# Designing a helical minibinder against a bacterial glyoxalase

The binder covered a patch of a bacterial glyoxalase made of beta strands and neighbouring loops, a surface dotted with methionines, prolines and aromatic rings. All complex structures here were predicted, and effects on binding were computed from those models, not measured.

Target sequence: MARSKQPIPSGFHTVTPYLTVRDAAAAIEFYKKALGAEEIMRMPTPDGKIGHAELKIGDSIIFLADEFPQMGNKSPQTLGGSTGGLYLYVEDVDKAFKRATDAGATVKMPVTDMFWGDRYGQVTDPFGHLWSLSTHVEDVSPEEMEKRSKEWAAQMAQQAQKKTA

Starting binder, 85 residues: SYLDNPYFWAIVRIGRRYLGDPSTPRELRRIVNRSFKELWRIMEKYHAKMNATASEREKRRLRREMFREDKRLLRRMLRELRRAQ

A model of the two together, with the target as the first chain:
Amino acid sequence: MARSKQPIPSGFHTVTPYLTVRDAAAAIEFYKKALGAEEIMRMPTPDGKIGHAELKIGDSIIFLADEFPQMGNKSPQTLGGSTGGLYLYVEDVDKAFKRATDAGATVKMPVTDMFWGDRYGQVTDPFGHLWSLSTHVEDVSPEEMEKRSKEWAAQMAQQAQKKTA
Amino acid sequence: SYLDNPYFWAIVRIGRRYLGDPSTPRELRRIVNRSFKELWRIMEKYHAKMNATASEREKRRLRREMFREDKRLLRRMLRELRRAQ
Repeated sequence: MARSKQPIPSGFHTVTPYLTVRDAAAAIEFYKKALGAEEIMRMPTPDGKIGHAELKIGDSIIFLADEFPQMGNKSPQTLGGSTGGLYLYVEDVDKAFKRATDAGATVKMPVTDMFWGDRYGQVTDPFGHLWSLSTHVEDVSPEEMEKRSKEWAAQMAQQAQKKTA
Repeated sequence: SYLDNPYFWAIVRIGRRYLGDPSTPRELRRIVNRSFKELWRIMEKYHAKMNATASEREKRRLRREMFREDKRLLRRMLRELRRAQ
């Protein structure tokens, strides 16, 4: 039998995240609104939950399923947290962040220009997954990076002093 | 975890081909969804049995039994899809 001429199927990249949630049907609707996700397909279980689904976000695919703890698949809501997150580079982080929060994501870190050249913000979705949203807005040289990191550290120390003063 | 079950991934792969295509006829979609639901019932049955025993040898026996049922299901699914096309 001939080997495939396309080892990575069209639309996929080397890494594909697999997210687990409570209520994957609701999560699909949320990700459509919040992140501009496109549903590729879903496969229901006998009781009407989702055993497997595939969504496209930008140029990338993610997998999604309802939790089935008795078969070893648990959500952040069941675990009491998540050990990871997804970091998205998008064309316009201000629009993307507003879209996500308008759809119900919780602000964890408001969008701001970071000293490494990204405009960055972070949200937690209603299902307990962490999403970092970023637009690369500036290429920062190593010399400028060092200068800015020192200025940032001084600014944070001064802000902490004002809060406790 | 069922994510290491090769028959889960085989049926998901088939599902992507048919359910990811908006033009796929309704009958083919029904075969795919019915087969995935049957896979789920098999997995739930055997995971419940595996969780009920502390014996690693019995867990391995049950997993082999589960895979035999999964394999029969996959062959039936593929036959039904060929007939309906």

The binder's first helix lay across the strands, while its second helix and N-terminus reached the loops. Each design was built on the current lead, initially this starting binder, and compared with it. Residues belong to the binder unless assigned to the target.

## Helix 1 and the target's strands

R16N+L19N gave a predicted loss. Arg16 had rested against target Phe12 and formed a salt bridge with target Glu54, while Leu19 had touched target Met43. Asparagine is short and neutral, probably a poor substitute in either role, but the complex was too uncertain to show new contacts.

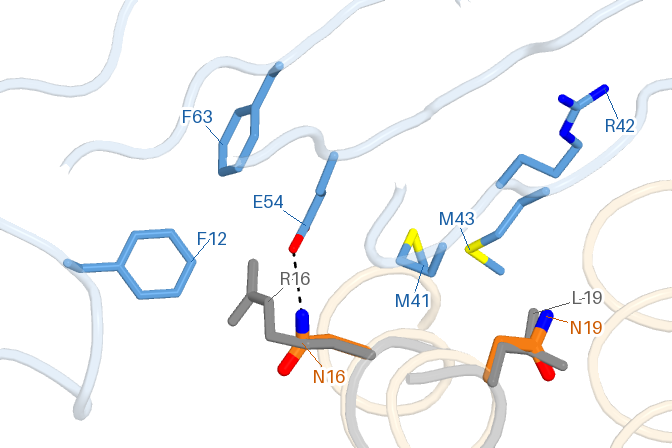
R16N+L19N near target Phe12, Met43 and Glu54, with old side chains in gray, new ones in orange and target residues in blue. Dashes in these pictures mark polar contacts in a single prediction; the text counts only contacts that most of the models share.

F8Y+L19Q+K37R also ranked worse, with no reliable binding mode. Phe8 had only grazed the strands, whereas Lys37 had lain along target Pro44, Thr45 and Pro46. Both designs so far had put a polar amide in place of Leu19, a possible shared cause that neither isolated.

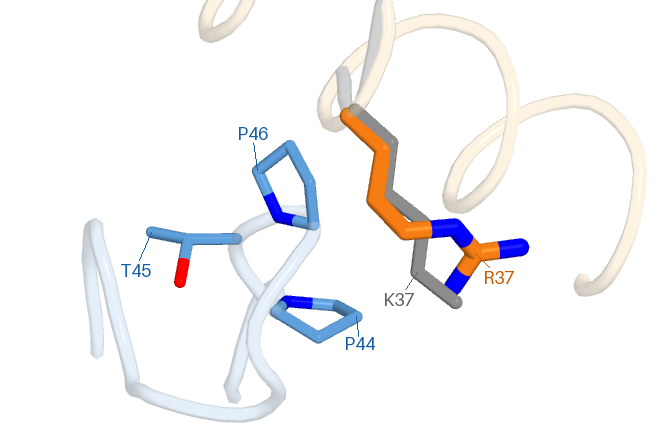
K37R beside target Pro44, Thr45 and Pro46.

## Helix 2, the N-terminus and the target's loops

H47F was predicted to boost binding and became the current lead. Both the old histidine and the new phenylalanine contacted target Met71. With the partner unchanged, the likely explanation was that a nonpolar ring suited methionine's greasy, sulfur-containing side chain better than a polar imidazole did.

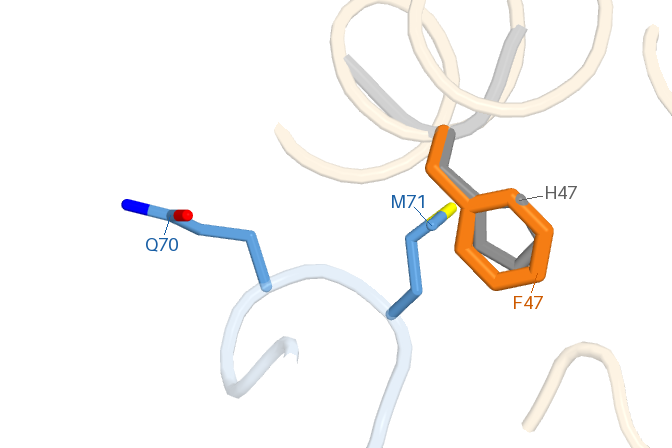
H47F beside target Gln70 and Met71.

Predicted affinity was far lower for Y2L+I11W+F36L, which could not be placed dependably. Tyr2 had nestled against target Met71 and Asn73, hydrogen bonding to the former backbone to backbone and also to the latter. Phe36 had covered target Met43, Pro44 and Gly51, and Ile11 had just brushed that methionine. Losing two rings may have mattered, as may the added tryptophan's bulk.

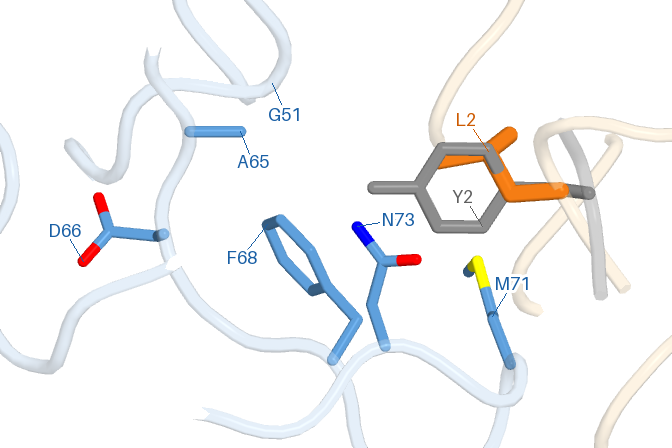
Y2L near target Phe68, Met71 and Asn73.

L3V+R41Y brought a predicted loss. Leu3 had leaned on target Tyr18 and Arg41 on target Pro46, and both contacts became marginal. Valine probably lacked the reach, and a rigid tyrosine may have followed the proline less well than a flexible arginine.

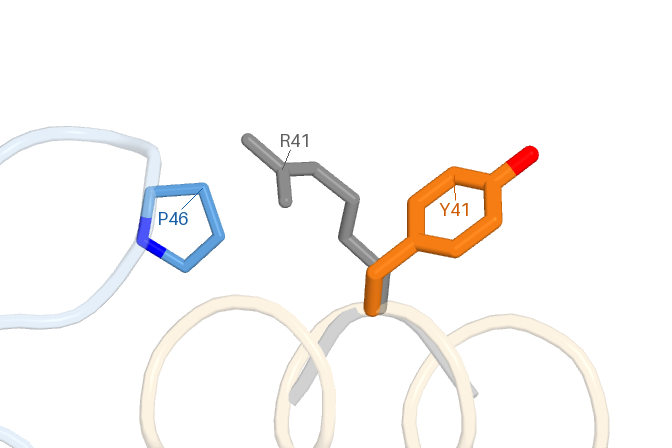
R41Y next to target Pro46.

V32F+K37M+F47Y ranked worse. Phe32 engaged target Met43 more fully than valine had, Met37 kept the lysine's partners, and Tyr47 stayed on target Met71. However, Glu44 now sat close to target Asp47, and repulsion between these acids may have outweighed the extra packing.

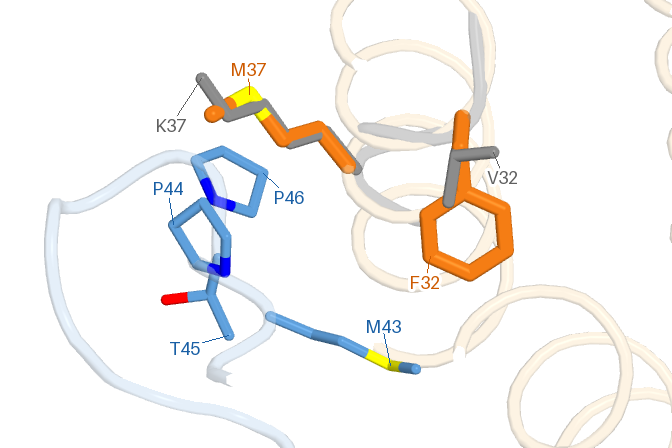
K37M and V32F along target Met43, Pro44, Thr45 and Pro46.

F36W+F47Y was predicted to diminish binding too. Trp36 hydrogen bonded to the backbone of target Met43 and Pro44 and reached target His52, but neither it nor Lys37 kept its packing against that proline. Tyr47 still met target Met71, and Glu44 again approached target Asp47. The shared F47Y was thus a suspect, although it was never tried alone.

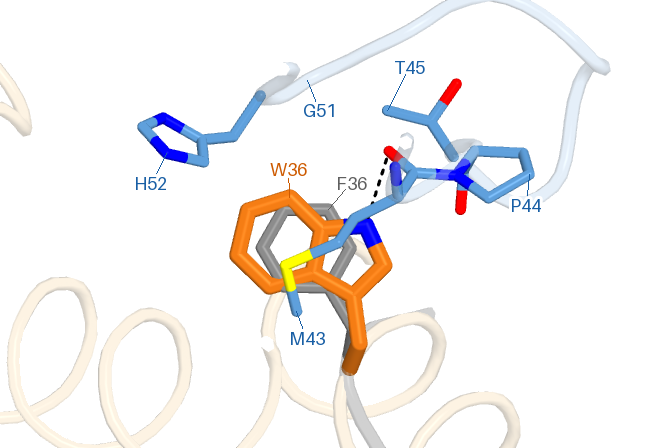
F36W among target Met43, Pro44, Gly51 and His52.

## The interface rim and helix 3

I11M+M77A produced a predicted gain and was carried forward as the current lead, along with H47F. Met11 skimmed target Met43 just as isoleucine had, and position 77 in helix 3 had no lasting target contact before or after. The contacts did not explain the improvement.

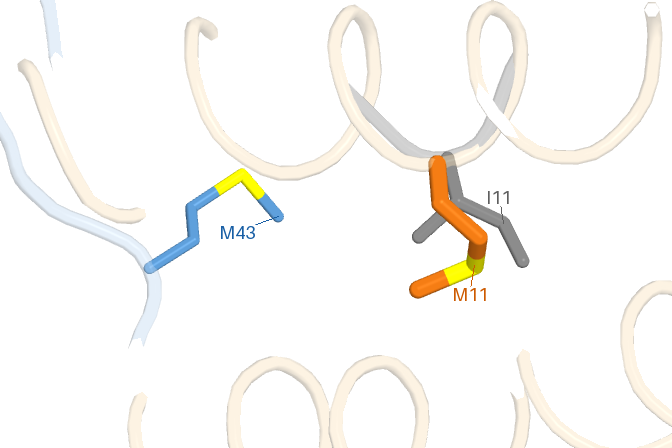
I11M near target Met43.

D21N+E56R left the ranking essentially unchanged and was not kept. It removed two negative charges and added a positive one, but neither the loop position nor the helix 3 position engaged the target consistently.

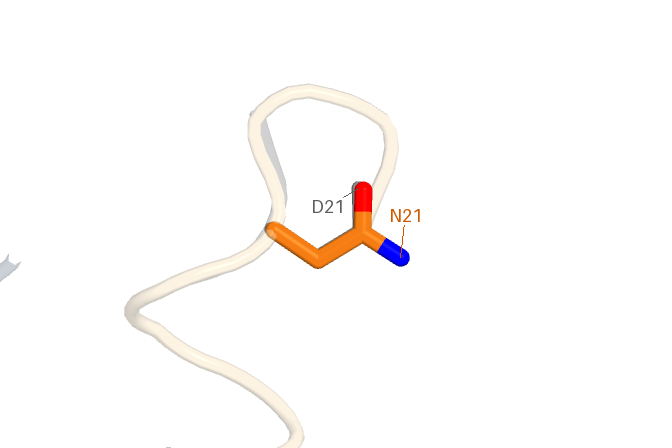
D21N, with no target residue close enough to be drawn.

## Around target Met43 and Pro44

G20K+F36N caused a large predicted loss. Lys20 reached target Ile40, which glycine had hardly touched, and Tyr2 picked up target Phe68. Asn36 kept target Met43 and hydrogen bonded to the backbone of target Pro44, but no longer covered that proline or target Gly51. Asn33 and Lys37 also left the proline. As with Trp36, a new hydrogen bond apparently failed to make up for lost packing.

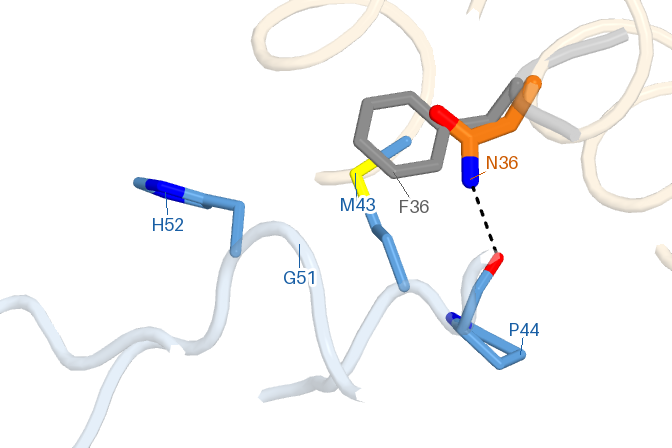
F36N facing target Met43, Pro44, Gly51 and His52.

V12A+V32A+K37R ranked far worse. Ala12 still touched target His52, and Ala32 remained marginal at target Met43. Arg37 kept target Thr45 and Pro46, but both it and Asn33 were off target Pro44. Phe8 and Leu19 gained contacts with the target's His52 and Met43, respectively, perhaps as the helices settled around the smaller alanines. Reduced nonpolar bulk and an exposed proline were both plausible causes.

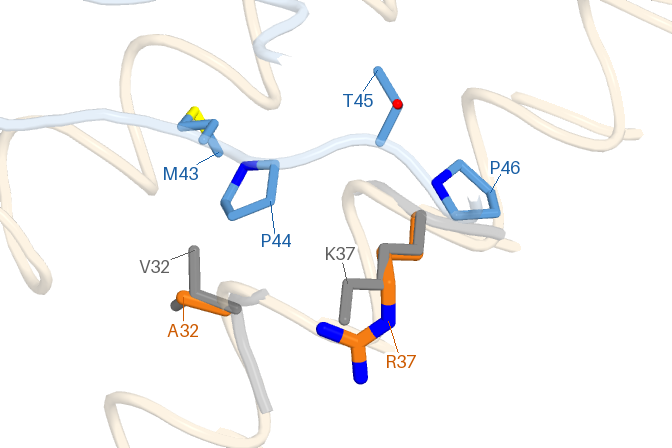
K37R and V32A near target Met43, Pro44, Thr45 and Pro46.

## Helix 3, the N-terminus and the central face

E56R alone made no appreciable difference to predicted affinity, so the current lead stood. Neither glutamate nor arginine held a contact with the target, consistent with the earlier design containing this charge reversal.

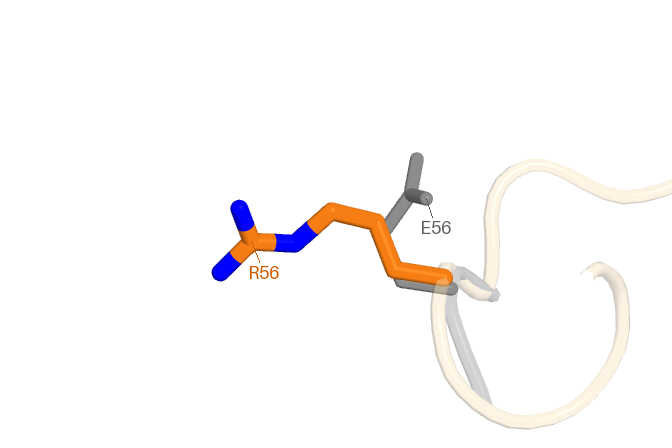
E56R, with no target residue within drawing range.

For L3W+R16H, predicted affinity was lower. Trp3 kept target Tyr18 and added target Asn73, while Ser1 and Leu19 also gained contacts. His16 stayed against target Phe12, but offered target Glu54 a hydrogen bond in place of the salt bridge. Trp9 lost target Phe63, and Asn33 lost target Pro44. The weaker charge pairing may have been costly, or the larger residue at position 3 may have shifted the binder.

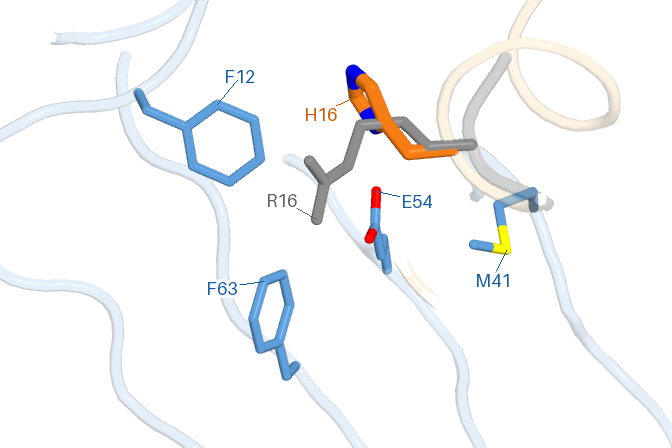
R16H beside target Phe12, Glu54 and Phe63.

Y2R+R16N+F36V was predicted to diminish binding sharply, and no trustworthy complex emerged. It removed the tyrosine beside target Met71 and Asn73, the arginine paired with target Glu54, and the ring over target Met43 and Pro44. With all these sites changed together, their shares could not be separated.

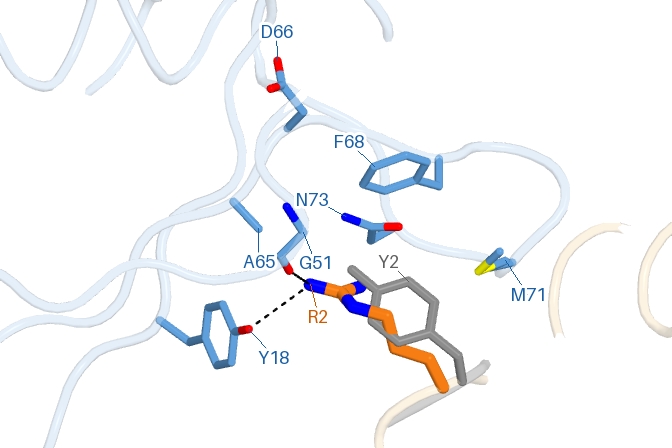
Y2R near target Tyr18, Phe68, Met71 and Asn73.

N33Y+T53S ranked about level with the current lead and was not adopted. Tyr33 lay against target Pro44 as asparagine had, so the ring found no new partner. Loop position 53 stayed clear of the target with either side chain.

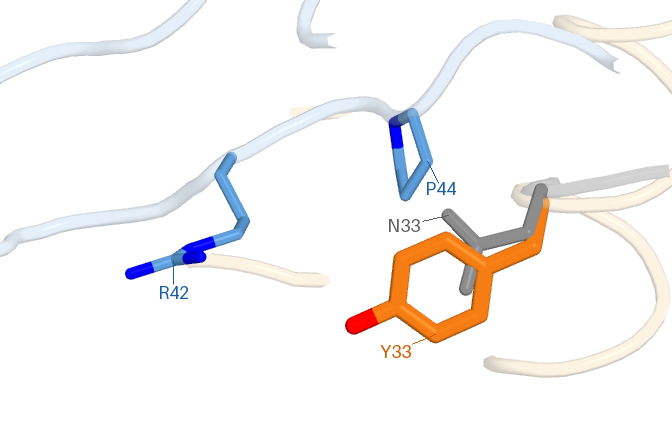
N33Y near target Arg42 and Pro44.

E56R+F67W+L78R yielded a predicted gain and became the current lead. None of these helix 3 positions had a persistent target contact, before or after, so any benefit was presumably indirect. Because E56R had been neutral alone, the gain probably required at least one of the other replacements.

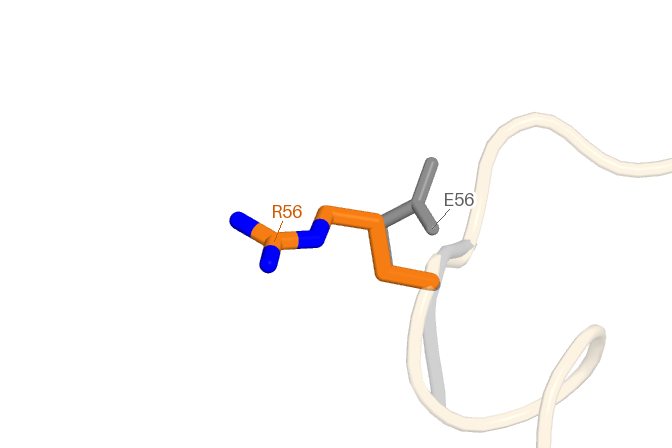
E56R, shown without target residues because none lay close enough.

With W9K+V12Y+W40S, predicted affinity was much lower and the binder's placement became unreliable. Trp9 had rested on target Tyr18 and Phe63, and Val12 on target His52. Trp40 had spanned the target's Thr45, Pro46, Gly51, Phe68 and Met71. Lysine and serine could hardly have reproduced those broad ring surfaces, and tyrosine may have crowded the valine's space.

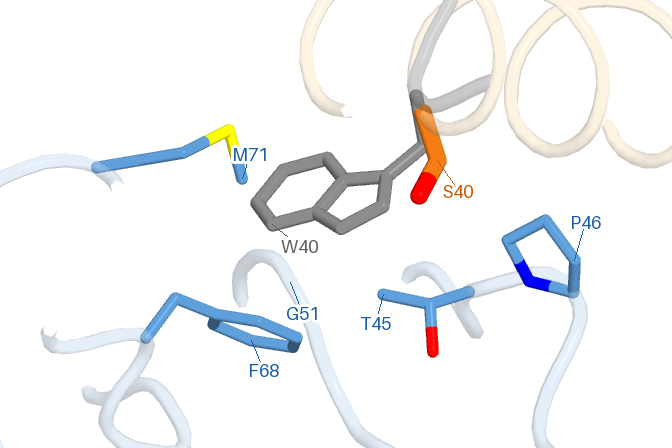
W40S, with the variant laid onto the earlier design's pose, near target Thr45, Pro46, Gly51, Phe68 and Met71.

## What this target wants from a binder

The best design overall carried I11M+H47F+E56R+F67W+M77A+L78R. It ranked far better than the start, and its interface was predicted with confidence.

Final binder: SYLDNPYFWAMVRIGRRYLGDPSTPRELRRIVNRSFKELWRIMEKYFAKMNATASRREKRRLRREMWREDKRLLRRARRELRRAQ

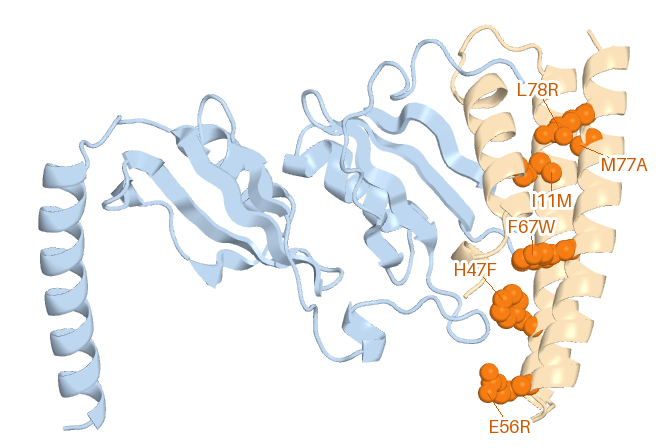
The whole final complex, with the target in pale blue, the binder in pale orange and side chains that differ from the start as orange spheres.

The predictions favored a largely aromatic face. The clearest evidence was at position 47, where phenylalanine outranked histidine against target Met71. They also favored keeping Phe36 over target Met43, Pro44 and Gly51, Trp40 between the loops, Trp9 on target Tyr18 and Phe63, and Tyr2 beside target Met71 and Asn73. Around these rings, the preferred side chains were a long, positive Arg16 for target Glu54, aliphatic Leu3 and Val12 on the strands, and flexible Lys37 and Arg41 along the target's Pro44 to Pro46 stretch. Those preferences came from combined replacements, so each was tentative.

The models argued against swapping the rings for small or polar residues, putting amides at position 19, trading packing on target Pro44 for hydrogen bonds, and letting Glu44 approach target Asp47. Extra contacts alone did not ensure a predicted gain, and improvements involving helix 3 came without any new direct contact.